The target is a bacterial S-adenosylmethionine decarboxylase proenzyme, the precursor of an enzyme in polyamine synthesis. The site lies mostly on beta strands, with a few loop residues, and mixes aromatic, aliphatic and polar side chains.

Target sequence: MFKTFGQHYLVEYIGCEADRIAFVGPVREALLRAAEESRATILETFFHQFEPKGVSGMLFIAESHFSIHTWPEDGYAAFDVLTCGRMEPEKAVESLRKSLGARDVRCRVVSRGYGPEGGSA

The starting design is a 65-residue minibinder that cannot be placed on the target with confidence.

Starting sequence: GKRELIAIFKIVFDTGEENGMTGRQAMDLADELMEENGLPFENLSFELKILYDAFKDFMEPVLDR

Predicted complex (target, then binder):
């Protein structure tokens, strides 16, 4: 039987400091710190610098992935983490809030995967 | 398994940026490399299918710009 139990955190950071979300360096640093603080194990990273500003980034982690997209002109970043492993996604969310200087955070959590039909006969 | 898949994704992303590929073209390359390496999508674990979809969702907007 195929099963995965995962939580998908869909996070919006509002009122971010523009300089912290404009370029790959600071965003990469923020994501790596978030992964460390949430106990995620990083396997690979991907980042893209948009011109003139703005970043898309992805971490493949042992537990699944982190991704972030930034709009410095709006002070806005969209972050998501899907995990079905041993990590603490709430710590990643808070780590990024601090690193990006967000004034407000909106977070939704969606369960992913096929739930067990764990009823015993 | 996972490391091989991620290595394929790195090759695909780098190749796609270097050659101006569309996201669709890049994912077609990914599928081809996955099959050549014994990792066809249909045989991936649920975890690895999620990684494939995450890479696709990240990579397509980047390359389609």
């Amino acid at each position: 039987m195929f099963k995965t139990f995962g939580q998908h955190y869909l996070v919006e950071y509002i009122g971010c400091e523009a300089d912290r979300i404009a370029f790959v360096g600071p965003v990469r640093e923020a994501l790596l710190r978030a992964a460390e603080e949430s106990r995620a194990t990083i396997l690979e990273t991907f980042f893209h610098q948009f011109e003139p500003k703005g970043v898309s980034g992805m971490l493949f982690i042992a537990e699944s992935h982190f991704s972030i997209h930034t709009w410095p002109e709006d002070g806005y970043a969209a972050f998501d983490v899907l995990t079905c492993g041993r990590m603490e996604p709430e710590k990643a969310v808070e780590s990024l809030r601090k690193s990006l200087g967000a004034r407000d955070v909106r977070c939704r959590v969606v369960s992913r995967g096929y739930g067990p039909e764990g009823g015993s006969a | 398994g996972k490391r091989e898949l991620i290595a394929i994704f790195k090759i695909v992303f780098d190749t796609g940026e270097e050659n101006g590929m569309t996201g669709r073209q890049a994912m077609d390359l990914a599928d081809e490399l996955m099959e050549e390496n014994g990792l066809p999508f249909e045989n991936l674990s649920f975890e690895l299918k999620i990684l494939y979809d995450a890479f696709k969702d990240f990579m397509e907007p980047v390359l389609d710009r």

All structures and binding outcomes here are predictions, with no experimental measurements behind them.

## Mutant 1

Do L51I and F55W in binder helix 3, with R65A at the chain's end, damage predicted binding?

Result: They do; it suffers, and the starting design stays. Neither version has a reliable pose, so contacts cannot explain the decline.

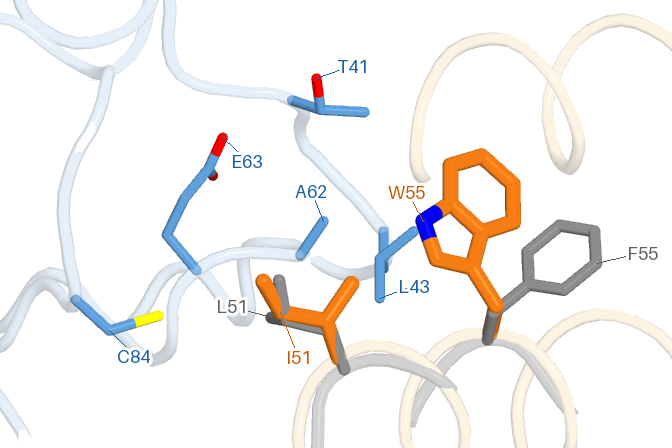
F55W and L51I near target Leu43, Ala62 and Glu63, with the old binder laid onto the new pose, old side chains gray, new ones orange and target residues blue. Throughout, dashed lines are the polar contacts of just the one model drawn; a bond that most other predictions lack is treated as absent in the text.

## Mutant 2

Is F58M with R65V a predicted improvement or a regression over the starting design?

Result: Neither; it performs on par and is not kept. In helix 3, binder Met58 rests against target Phe46 and Met58, while the terminal Val65 finds no lasting partner.

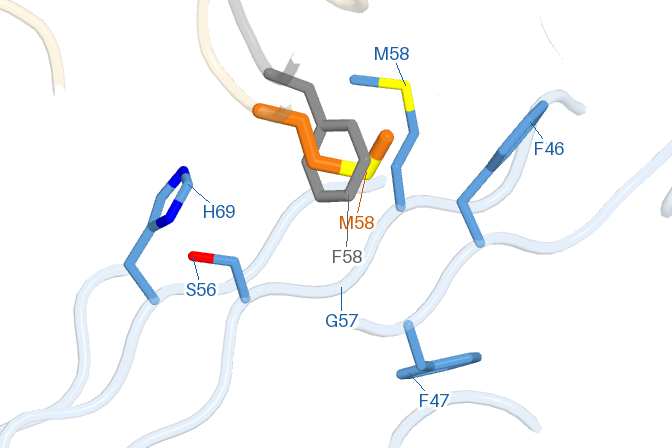
F58M beside target Phe46, Met58 and His69.

## Mutant 3

What is the predicted binding outcome of F9I in helix 1?

Result: No meaningful shift, so the starting design stays. Binder Ile9 meets target Phe46 and Phe60, a reasonable hydrophobic match that brings no clear advantage.

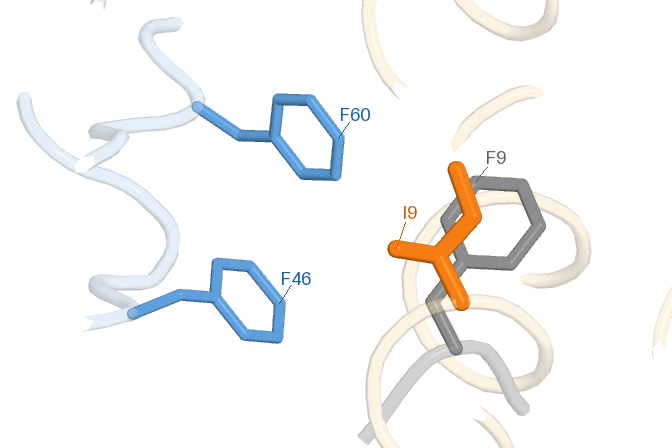
F9I beside target Phe46 and Phe60.

## Mutant 4

Do R3L in helix 1, F55L in helix 3 and the terminal R65Q harm modelled binding?

Result: They do, and all are dropped. The binder gives up two positive charges and an aromatic ring, but without a dependable pose the cause remains open.

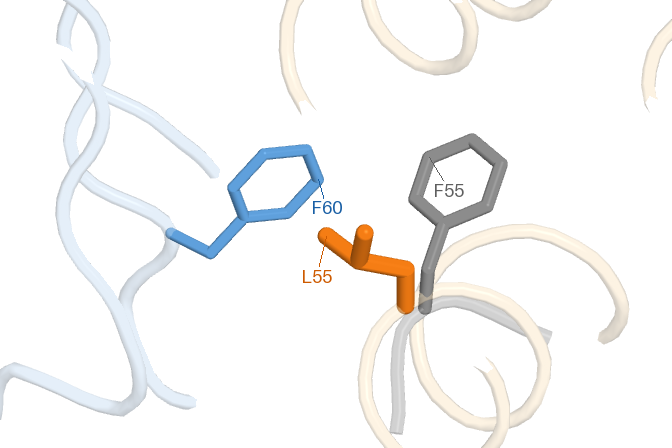
F55L near target Phe60, with the old binder laid onto the new pose.

## Mutant 5

Are S45D, F46Y and F58Y together expected to improve or weaken binding?

Result: They are expected to weaken it and are discarded. They add an acid just before helix 3 and hydroxyls to two of its rings, but the placement is too uncertain to show what these groups meet.

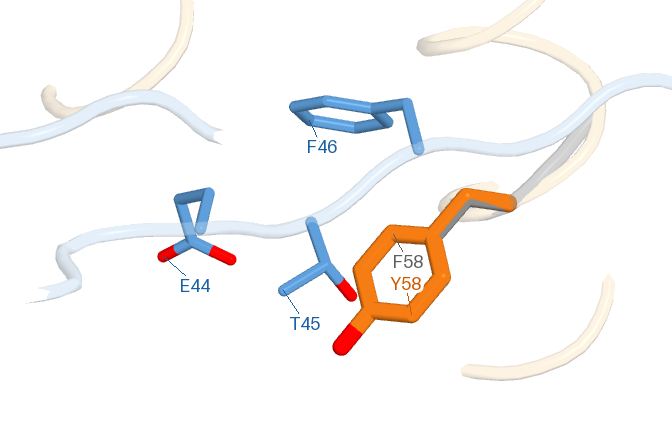
F58Y near target Glu44, Thr45 and Phe46, with the old binder overlaid on the new pose.

## Mutant 6

What happens to predicted binding with K10F and I50S?

Result: A reduction, so the starting design remains. Helix 1 trades a charge for a ring, and helix 3 trades a hydrophobic side chain for a small polar one. No trustworthy pose separates their effects.

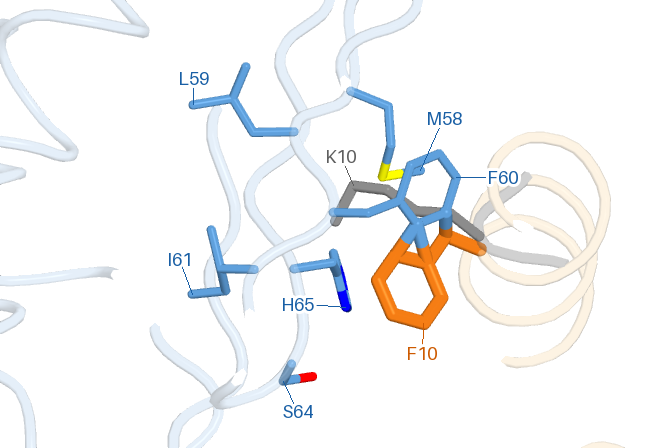
K10F near target Met58, Phe60 and His65, with the old binder laid onto the new pose.

## Mutant 7

Do K2Y and K10R in helix 1, with F58V in helix 3, damage computed binding?

Result: They do, and the mutant is set aside. It has no settled placement, and the loss cannot be assigned to any one mutation.

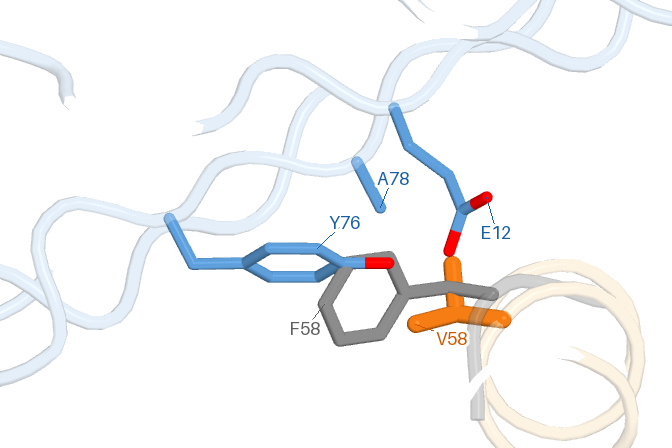
F58V near target Glu12, Tyr76 and Ala78, with the old binder overlaid on the new pose.

## Mutant 8

For predicted binding, is K2Q an improvement or a regression?

Result: An improvement, making this the best design so far. The binder now has a defined pose, with Gln2, at the start of helix 1, grazing target Leu43, Ile61 and Ala62. A neutral amide may suit these hydrophobic neighbours better than a charged lysine, though such light contact explains little.

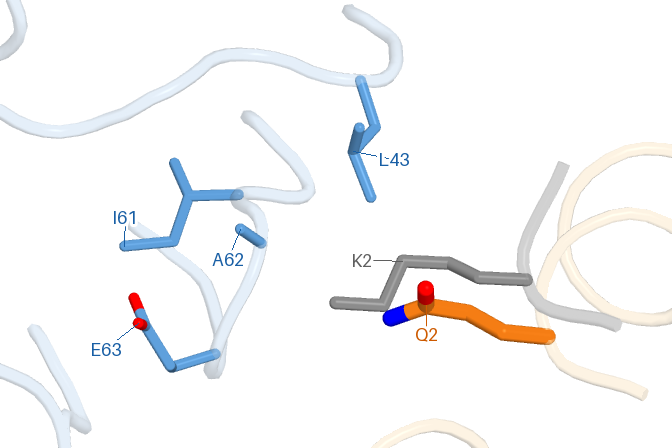
K2Q beside target Leu43, Ile61 and Ala62.

## Mutant 9

What is the modelled binding outcome of adding K10R and E17V, both in helix 1?

Result: An improvement, and both are carried forward. Binder Lys10 lies against target Phe46. Arg10 keeps that contact and adds a salt bridge to target Glu44 and a hydrogen bond to the backbone of target Thr45. Its broad guanidinium group is well suited to engaging several acceptors at once.

Binder Val17 still touches target His48 but loses the hydrogen bond that Glu17 makes to it, while binder Phe9 gains contact with target Phe46. Arginine is a plausible source of the gain, although this mutant does not isolate it.

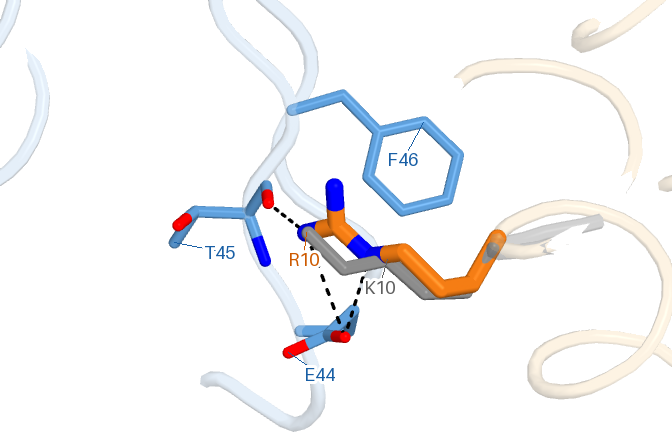
K10R beside target Glu44, Thr45 and Phe46.

## Mutant 10

Does I50Q in helix 3 damage predicted binding?

Result: It does, severely, and Ile50 stays. Binder Ile50 sits against target Phe5 and Arg112, whereas with glutamine the binder loses its reliable pose altogether. A polar amide probably cannot replace the nonpolar surface offered to those side chains.

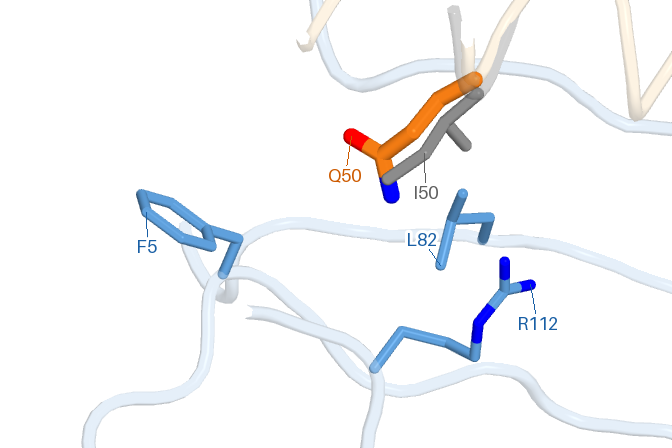
I50Q with target Phe5, Leu82 and Arg112.

## Mutant 11

Is R10Q a predicted improvement or a regression over the best design so far?

Result: A large regression, so Arg10 stays. Binder Gln10 still touches target Phe46 but makes neither the salt bridge to Glu44 nor the bond to the Thr45 backbone. Binder Glu47 also loses contact with target Phe5. Packing alone seems insufficient at position 10, where glutamine lacks arginine's charge and reach.

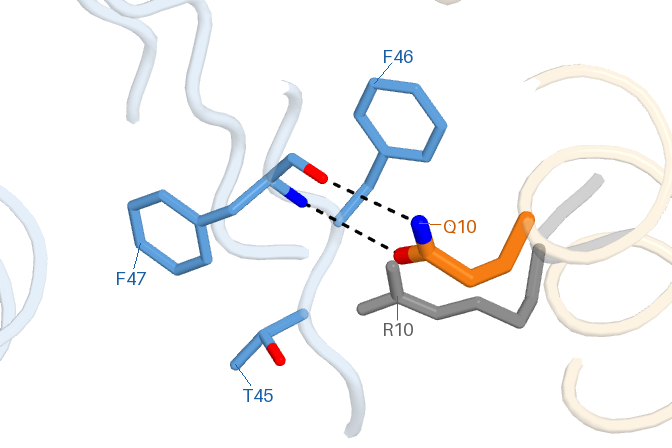
R10Q near target Thr45, Phe46 and Phe47, with the old binder laid onto the new pose.

## Mutant 12

What do Q2L and E47T do to computed binding?

Result: They reduce it, and neither is kept. In the best design so far, binder Gln2 donates a hydrogen bond to the backbone of target Ala62. Leucine's side chain cannot, and it only brushes target Leu43. In helix 3, Thr47 touches target Phe5 as Glu47 does. The lost bond may explain the decline, but a cost from E47T is also possible.

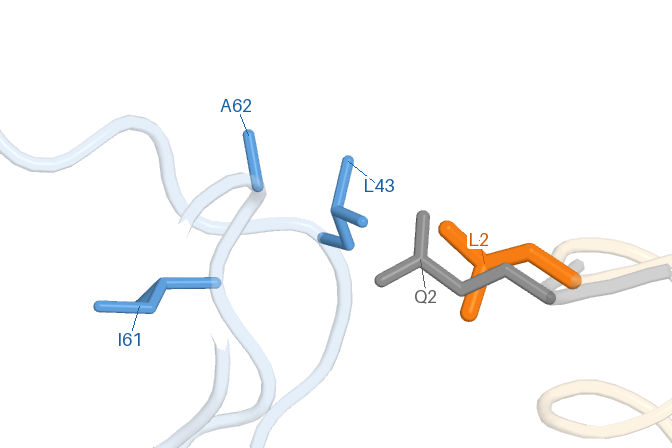
Q2L beside target Leu43, Ile61 and Ala62.

## Mutant 13

Does P61V, late in helix 3, harm modelled binding?

Result: It doesn't; modelled binding improves, and Val61 is carried forward. Both proline and valine lie against target His69, and binder Phe9 loses its contact with target Phe46, so the contacts do not explain the gain. Valine restores a backbone NH that proline lacks, which may steady the helix.

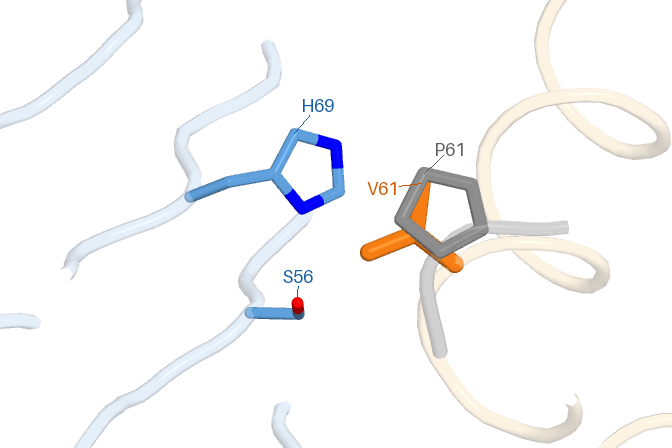
P61V beside target Ser56 and His69.

## Mutant 14

Are F9L, N19K and D53E together a step forward or back in predicted binding?

Result: A step forward, and all three join the best design so far. Binder Leu9 meets target Phe60, as Phe9 does. Positions 19 in helix 1 and 53 in helix 3 have no consistent target partner before or after. Leucine may fit more easily, or lysine and glutamate may help because they favor helices, but the contacts single out no cause.

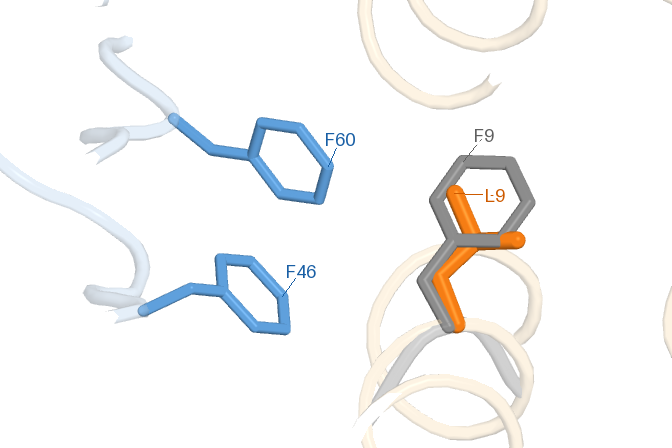
F9L beside target Phe46 and Phe60.

## Mutant 15

What is the predicted binding outcome of R10Q in this updated design?

Result: A large reduction, and Arg10 is retained. Glutamine again keeps the contact with target Phe46 while losing the links to Glu44 and Thr45. The same loss in two backgrounds strengthens the inference that these polar interactions matter.

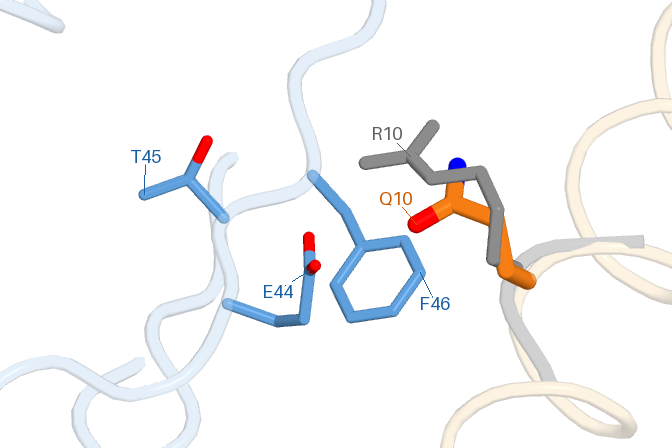
R10Q beside target Glu44, Thr45 and Phe46.

## Mutant 16

Do R10Y, L51E and F58L damage computed binding?

Result: They do, badly, and the mutant is dropped. It has no dependable pose, so only the old contacts offer clues. Tyrosine cannot form Arg10's salt bridge to target Glu44. Glutamate puts a charge where binder Leu51 meets target Phe60. Leucine replaces the ring of binder Phe58, which spans target Phe46, Ser56, Gly57, Met58 and His69. Any of these could contribute.

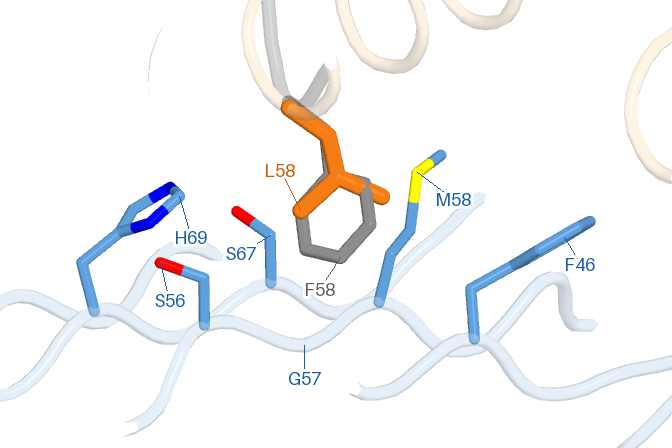
F58L with target Phe46, Ser56, Gly57, Met58 and His69.

## Mutant 17

Are F46M, I50V and A54P, all in helix 3, a predicted improvement or a regression?

Result: A regression, so none is kept. Binder Phe46 rests on target Gly113, whereas Met46 has no stable contact. Binder Ile50 by now only skims target Ser64, Leu82 and Arg112. Val50 makes a backbone hydrogen bond to that serine, which binder Leu51 now also touches. Binder Pro54 meets target His65, as Ala54 does. The lost ring or a proline within the helix may outweigh the new contacts.

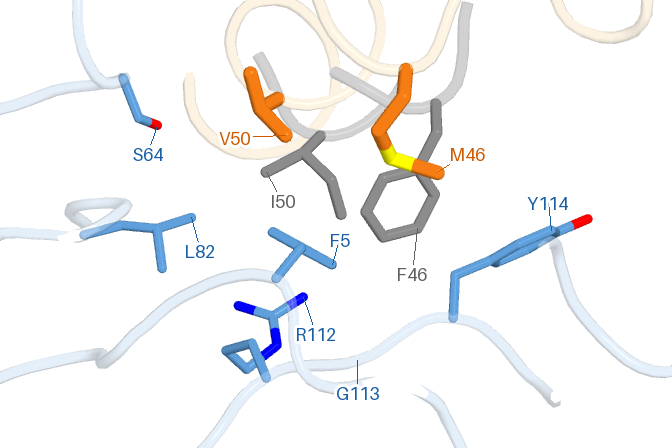
F46M and I50V with target Ser64, Leu82, Arg112 and Gly113.

## The final design

The best design overall is mutant 14, predicted to bind far better than the start. It carries K2Q, F9L, K10R, E17V, N19K, D53E and P61V, and its interface, formed mainly by helices 1 and 3, is modelled with confidence.

Final sequence: GQRELIAILRIVFDTGVEKGMTGRQAMDLADELMEENGLPFENLSFELKILYEAFKDFMEVVLDR

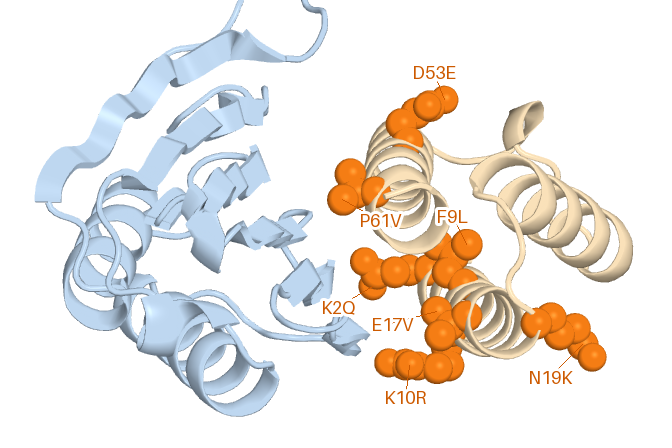
The final complex, with the target pale blue, the binder pale orange and side chains that differ from the start as orange spheres.

## What this target wants

The predictions most clearly favor arginine at binder position 10, where it reaches target Glu44, the Thr45 backbone and Phe46. Hydrophobic side chains surround it on helix 1: Ile6 meets target Leu43, Glu44 and Phe60, Leu9 meets target Phe60, and Phe13 meets target Phe46.

On helix 3, the favored design presents a nonpolar face. Binder Leu51 and Phe55 cover target Phe60, while Phe55 and Phe58 lie against target Phe46. Binder Phe46, Ala54, Val61 and Val62 meet target Gly113, His65, His69 and His48, respectively. Beyond the helix, binder Arg65 rests on target Phe50 and Trp71 and hydrogen-bonds to the Thr70 backbone. Most of these positions are never mutated alone, so their exact preferences are less certain.

Single mutations do show that the predictions favor glutamine over lysine at binder position 2, isoleucine over glutamine at 50, and valine over proline at 61. Overall, they argue against replacing Arg10, putting polar side chains on the nonpolar face, or having proline within helix 3.